Side-chain substitutions in a minibinder against an archaeal peptidase domain

A protein surface that mixes aromatic rings with amides and charged groups poses a double problem for a binder. Nonpolar side chains must fit closely enough to exclude water, while any polar group that loses its water needs a new partner. The site considered here, assembled from helix, strand and loop residues, is a surface of this kind. It belongs to a peptidase A2 domain-containing protein from a Candidatus Woesearchaeota archaeon, and the binder is a helical miniprotein of 74 residues. Nothing here comes from experiment: the structures and the effects on binding are all computed predictions.

Target sequence: MDLDYSKKEPIVFPYKHQDIYVKGKLEKVLRPMALVGVKKQNFKMNALIDTGSDRTISFLNPFGYQFGVGDTIEGEPDELRGLTGTEKAFPTHMDIWIGEHRLNVPIFWVTRPFKINEDYEMILGRKIIFDNFDVLFRQKEKKVYFYKI

Starting binder sequence: MTEEEKETLENIRKYFEDKKKKYLKFKKENGGVTDEEKLEWIEIILTGLLIFMRSGFYAEVAKMALDVIKEILK

Co-folded model of the target and the binder:
Amino acid sequence: MDLDYSKKEPIVFPYKHQDIYVKGKLEKVLRPMALVGVKKQNFKMNALIDTGSDRTISFLNPFGYQFGVGDTIEGEPDELRGLTGTEKAFPTHMDIWIGEHRLNVPIFWVTRPFKINEDYEMILGRKIIFDNFDVLFRQKEKKVYFYKI
Amino acid sequence: MTEEEKETLENIRKYFEDKKKKYLKFKKENGGVTDEEKLEWIEIILTGLLIFMRSGFYAEVAKMALDVIKEILK
Repeated sequence: MDLDYSKKEPIVFPYKHQDIYVKGKLEKVLRPMALVGVKKQNFKMNALIDTGSDRTISFLNPFGYQFGVGDTIEGEPDELRGLTGTEKAFPTHMDIWIGEHRLNVPIFWVTRPFKINEDYEMILGRKIIFDNFDVLFRQKEKKVYFYKI
Repeated sequence: MTEEEKETLENIRKYFEDKKKKYLKFKKENGGVTDEEKLEWIEIILTGLLIFMRSGFYAEVAKMALDVIKEILK
């Protein structure tokens, strides 16, 4: 395998700031995020890149409803268990775009409503995505690079 | 208007109609709505408004959201 990335044209996203409070003092934290097209290439969503998540995750309310997912879900939601507790979610597939590259990915639509003060609108998981991209986190530059495999 | 645009706008319309119906059901079942509860419902509507503005249907989305907010503030 040739690991020389200088000959490839990556899709590059800057890290994004999150404000947190440590002992009442404001502190800015930078996180590796991507701007991803969802259902349509031009409808962009802010996604946290999460190598600890197997599946991509977003919010049924309101994003899934806008995409017509509410018409296709039936039955009981699955339970997703994480470090901070459990979530209820419906599994579907959805087209996403990283740059010009379209992928149809498995996605969980969590049922708790999105709040406008959430840090991200979506979590990019490993399934399909890391089969199609090498992802380079350049912390010093505060950028993440997606190289199409 | 393309078929994709018609579908998106219809999904947004269904969203706000559903929220309006759920608010009215909540109001009826509880014999009214507290000010704190109204603010919670308005937050839901405003969150949808901000997200759906990305669709580009600015006037349509604003009118739909305003119609629900007016119902909540009645």

The starting binder is the first working design, and the model cannot place it on the target with confidence. Each new design is made from the working design and compared with it. All substitutions are in the binder.

The first design, Lys22→Leu/Thr34→Ser, is less likely to bind, by the model. It replaces a charged side chain in the first helix with a hydrophobic one and removes a methyl group from a loop residue. Neither this design nor its parent docks reliably, so no contact accounts for the decline, and the working design stays as it is.

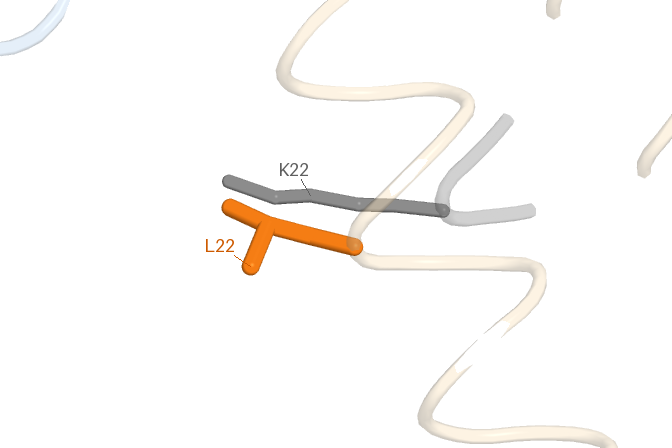
Lys22→Leu, with no target residue near enough to draw; in the close-ups the old side chain is gray, the new one orange and the target's residues blue. In every panel, a dashed line is a polar contact in that particular model; the description keeps to bonds found in a majority of the models.

Glu5→Gly/Tyr15→His is predicted to be harmful. Both positions lie in the first helix, where glycine generally favors unwinding and histidine offers a smaller, more polar ring than tyrosine. Either could matter, but the placement remains uncertain and the two effects cannot be separated. The pair is discarded.

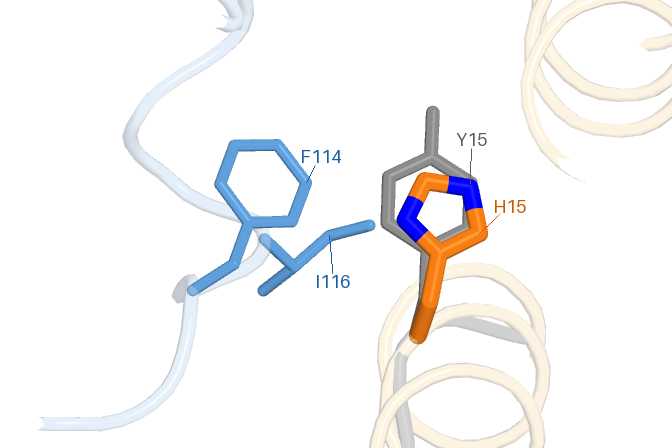
Tyr15→His with target Phe114 and Ile116, the old binder laid onto the new pose.

With Phe52→Trp/Arg54→Leu, predicted binding is reduced. These substitutions enlarge an aromatic ring in the second helix and exchange a nearby positive charge for a branched hydrocarbon. The added nonpolar surface does not yield a well-defined complex, and neither substitution is kept.

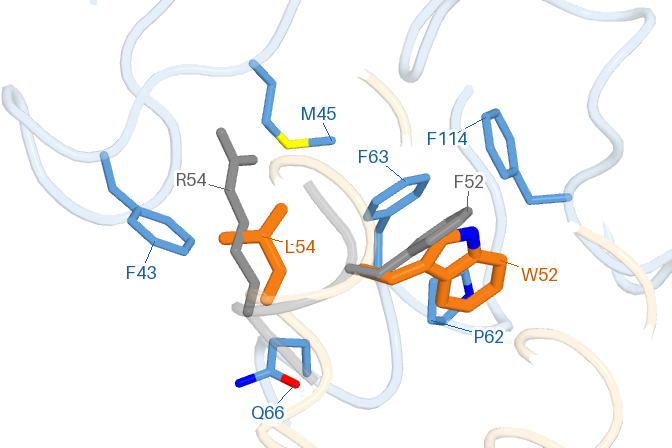
Phe52→Trp/Arg54→Leu among target Phe43, Met45, Pro62, Phe63, Gln66 and Phe114, the old binder laid onto the new pose.

Tyr15→Leu/Phe52→Met is expected to hurt. Each helix gives up a flat aromatic ring for a nonaromatic side chain that is still hydrophobic. Ring shape may therefore matter at one or both positions, although there is no dependable binding geometry against which to check the idea. Both original residues remain.

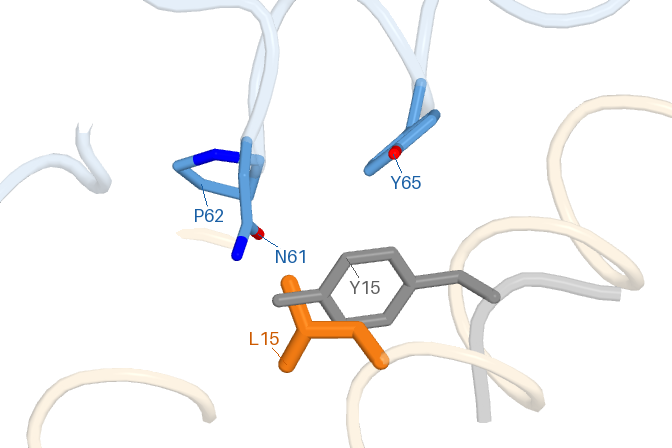
Tyr15→Leu with target Asn61, Pro62 and Tyr65.

Lys22→Leu on its own is predicted to be deleterious. The loop substitution in the first design is thus not required for a decline. Leucine suits a helix well, and with the binder still lacking a settled position on the target, the reason is unclear. The substitution is not adopted here.

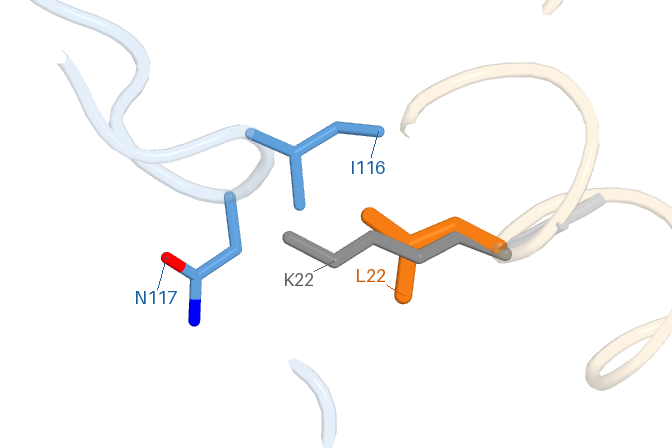
Lys22→Leu with target Ile116 and Asn117, the old binder laid onto the new pose.

Asn11→Glu/Arg54→Gln makes the binder less likely to bind, by the model. An acid is added to the first helix and a base removed from the second, making the protein more negative. Docking is again too uncertain to say whether charge or a particular interaction is responsible, and the pair is set aside.

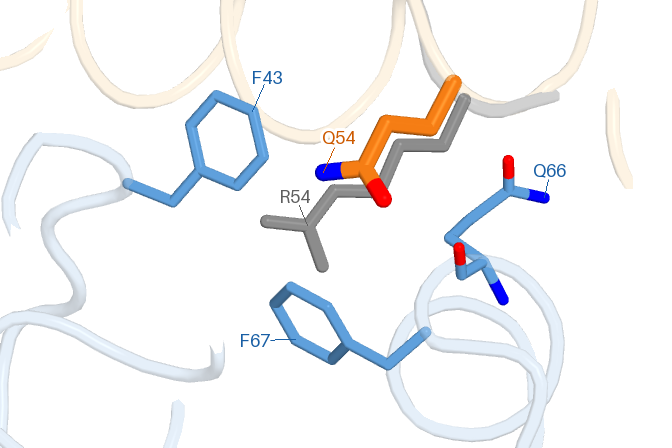
Arg54→Gln with target Phe43, Gln66 and Phe67, the old binder laid onto the new pose.

Leu50→Ile leaves predicted binding essentially unchanged. This exchange in the second helix preserves size and hydrophobicity and only moves the branch point of the side chain. The binder still has no trustworthy placement, so the starting sequence remains the working design.

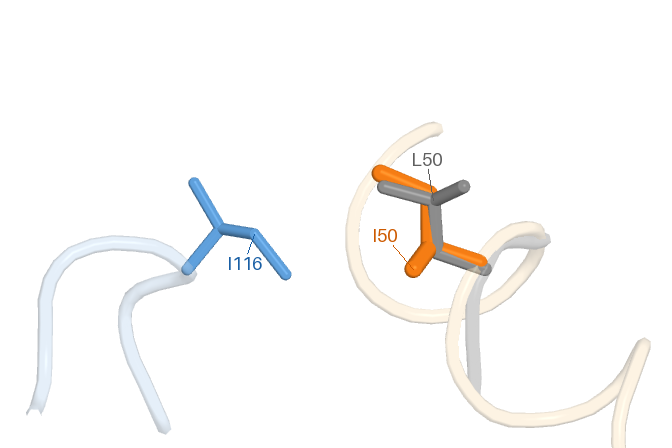
Leu50→Ile beside target Ile116.

Lys19→His is predicted to be strongly beneficial. The model now places the binder with confidence, and His19, in the first helix, forms a hydrogen bond with target Asn61 while resting against target Tyr65. A plausible reading is that the imidazole, which combines a flat face with hydrogen-bonding nitrogens, suits this pairing of an amide and an aromatic ring better than the flexible chain of lysine. This becomes the working design. In its complex, the first helix lies along target Tyr65 and Gln66, and the second covers a nonpolar patch that includes target Pro62, Phe63, Phe114 and Ile116.

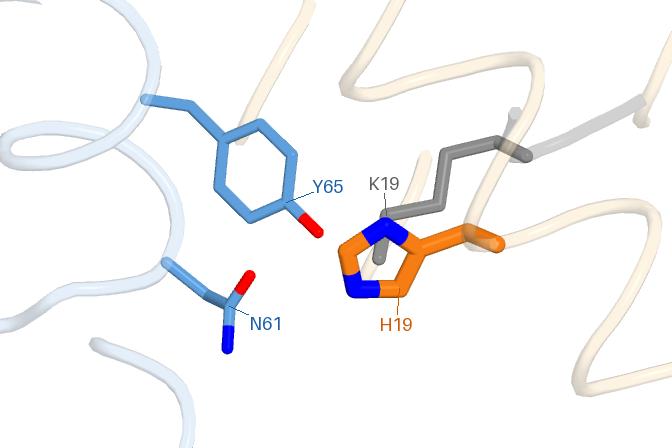
Lys19→His with target Asn61 and Tyr65.

Phe52→Leu is expected to hurt considerably. Binder Phe52 sits against target Pro62 and Gln66, and leucine reaches the same residues, but elsewhere binder Ile44 loses its packing against target Pro113. Keeping the same neighbors evidently does not guarantee the same fit. The broad ring may cover the proline and glutamine more fully and help hold the second helix in position. Phenylalanine is retained.

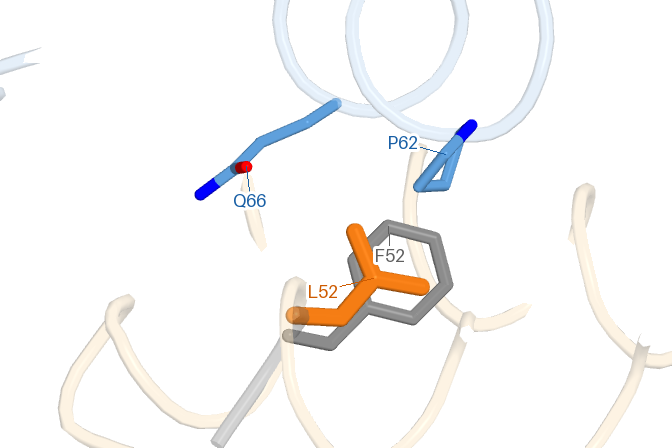
Phe52→Leu with target Pro62 and Gln66.

After Asn11→Asp, predicted binding is sharply reduced. Binder Asn11 lies against target Gln66 and forms a hydrogen bond with its backbone, whereas the aspartate design has no reliable docked position. The two side chains are almost identical in shape, which points to chemistry as the cause. An amide can donate a hydrogen bond to a backbone carbonyl, while a carboxylate cannot and is also costlier to strip of water. Asn11 stays.

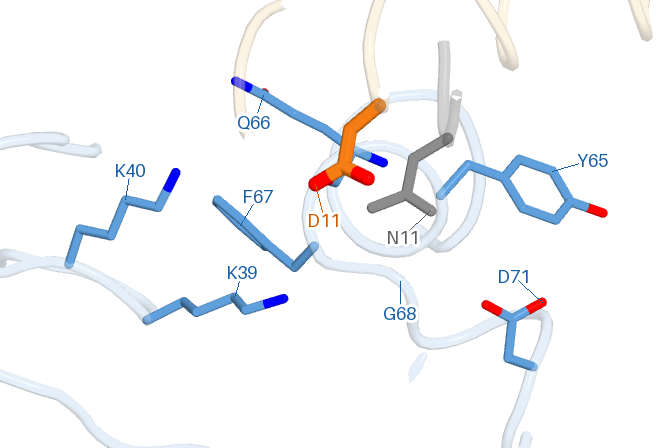
Asn11→Asp with target Gln66 and the surrounding Lys39, Lys40, Tyr65, Phe67, Gly68 and Asp71.

Lys14→Glu/Ile51→Tyr is predicted to be very harmful. In the working design, binder Lys14 leans on target Tyr65, and binder Ile51 nestles among target Pro62, Phe63 and Phe114. With both replaced, the model no longer settles on a complex. Tyrosine may be too large and polar for that hydrophobic niche, but the charge reversal at position 14 could also contribute, and neither is tested alone. The pair is rejected.

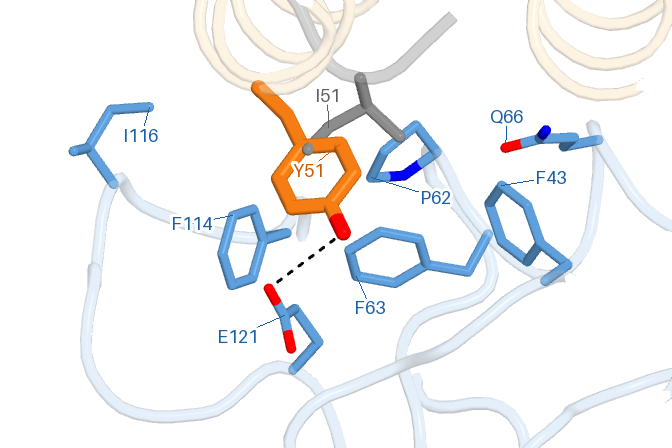
Ile51→Tyr among target Phe43, Pro62, Phe63, Gln66, Phe114, Ile116 and Glu121.

Lys22→Leu, now made in the presence of His19, is predicted to be neutral. The lysine only grazes target Tyr65, and the leucine makes no consistent contact with the target, so little appears to be at stake. The same substitution is unfavorable in the starting sequence, which shows that a predicted effect can depend on its background. The working design is unchanged.

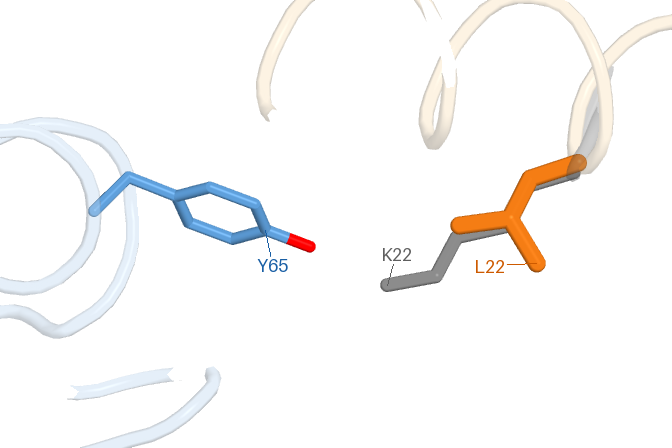
Lys22→Leu near target Tyr65.

The design carrying Leu50→Gln/Phe52→Asn is much less likely to bind, by the model. Binder Leu50 normally rests on target Ile116, and Phe52 on target Pro62 and Gln66. With polar amides in both places, the binder loses its defined placement. The likely cause is the removal of nonpolar surface from the second helix, although the share due to each substitution is unknown. Neither is carried forward.

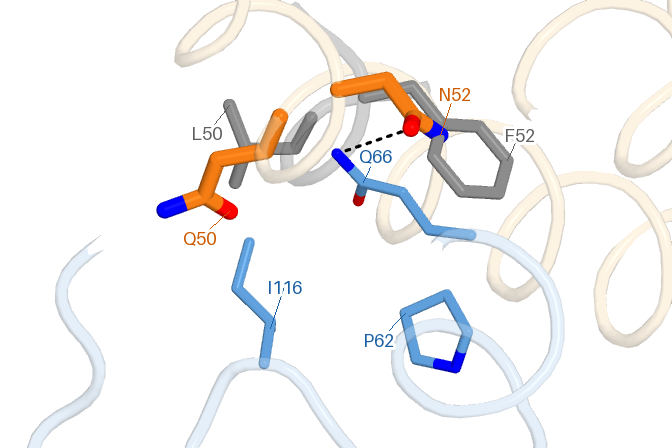
Leu50→Gln/Phe52→Asn with target Pro62, Gln66 and Ile116.

With His19→Arg/Lys22→Leu, predicted binding is improved. Arg19 only brushes target Asn61, giving up the histidine's hydrogen bond and its packing on target Tyr65, and Leu22 again has no lasting contact. The gains appear elsewhere along the first helix, where binder Tyr15 now forms a hydrogen bond with target Asn61 and binder Thr8 meets target Gln66. Binder Asp18, meanwhile, loses both its hydrogen bond and its packing with target Tyr65. The helix seems to sit slightly differently against the target.

Since Lys22→Leu alone is neutral in this background, arginine is the likelier cause, although it is never tested without the leucine. The histidine's own contacts are evidently dispensable. Positive charge cannot explain the preference either, because the original lysine is also charged. Histidine and arginine do share a planar, nitrogen-rich group, but the contacts do not establish why both fare better. This pair is carried forward in the new working design.

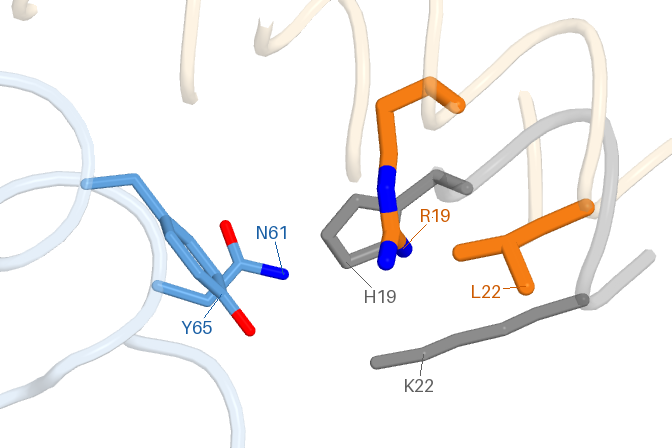
His19→Arg/Lys22→Leu with target Asn61 and Tyr65.

Glu5→Arg is predicted to be harmless but brings no gain. Neither side chain engages the target consistently from this position near the start of the first helix, which probably explains why a full charge reversal is tolerated. The working design keeps its glutamate.

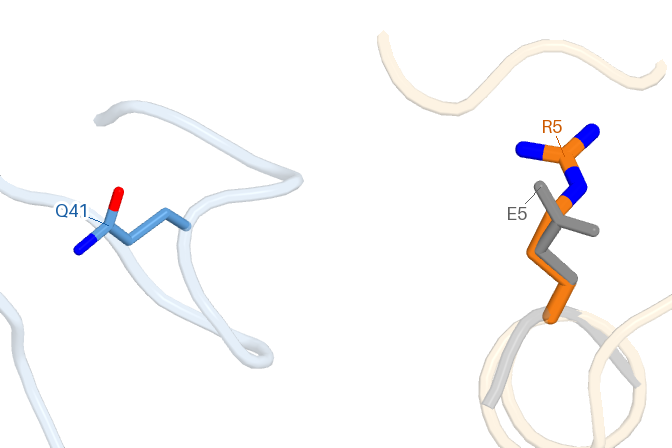
Glu5→Arg near target Gln41.

Glu5→Gln/Ile44→Phe is predicted to be severely deleterious. Binder Glu5 has no regular partner on the target, and Ile44, in the second helix, makes only glancing contact with target Asn61 and Pro113, yet the new design cannot be docked with confidence. The tolerance of arginine at position 5 casts suspicion on the phenylalanine, which might crowd the interface or disturb the binder's own packing. That remains an inference, since the substitutions are made together, and both are dropped.

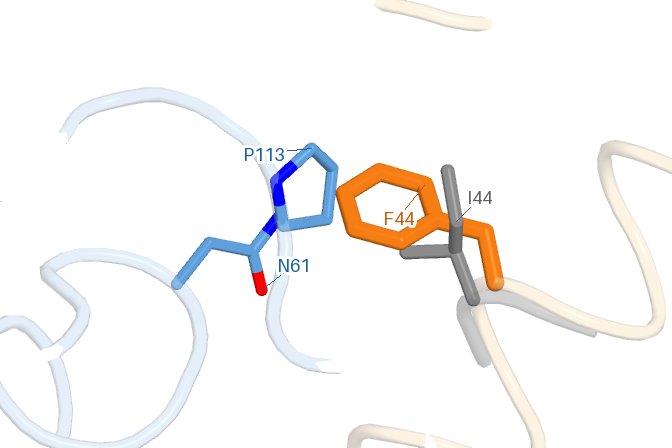
Glu5→Gln/Ile44→Phe, shown at position 44 with target Asn61 and Pro113, the variant laid onto the earlier design's pose.

The best design overall differs from the start by Lys19→Arg/Lys22→Leu. By the model, it is far more likely to bind than the starting sequence, and its interface is predicted with confidence.

Final binder sequence: MTEEEKETLENIRKYFEDRKKLYLKFKKENGGVTDEEKLEWIEIILTGLLIFMRSGFYAEVAKMALDVIKEILK

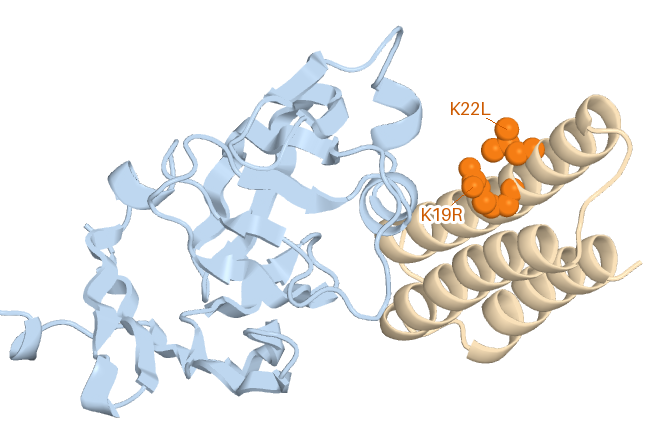
The final complex, with the target pale blue, the binder pale orange and the side chains that differ from the start as orange spheres.

The predictions favor a binder that covers this target's nonpolar patch and supplies polar partners around it. In the second helix, binder Ile51 fits among target Pro62, Phe63 and Phe114, Phe52 lies over Pro62 and Gln66, Leu50 meets Ile116, and Thr47 meets Phe114. Aliphatic side chains appear suitable at positions 50 and 51, while position 52 favors phenylalanine over leucine. Beside them, binder Arg54 lies against target Phe43, forms a hydrogen bond with the backbone of Lys44 and makes a salt bridge with Glu121, and binder Ser55 forms a hydrogen bond with target Gln66. Of these preferences, only the one at position 52 rests on a single substitution in a docked design.

In the first helix, the predictions favor a neutral amide at position 11 for the backbone of target Gln66. The modelled complex also uses the ring and hydroxyl of binder Tyr15 against target Asn61, Pro62 and Tyr65, with binder Glu4 on target Lys40 and binder Thr8 on target Gln66. Position 19 favors histidine or arginine over lysine, even though arginine hardly touches the target, while positions 5 and 22 appear more permissive once the binder is docked. The clearest things to avoid are aspartate at position 11 and leucine at position 52. On the weaker evidence of paired substitutions, the predictions also discourage polar amides at positions 50 and 52 and bulky aromatic rings at positions 44 and 51.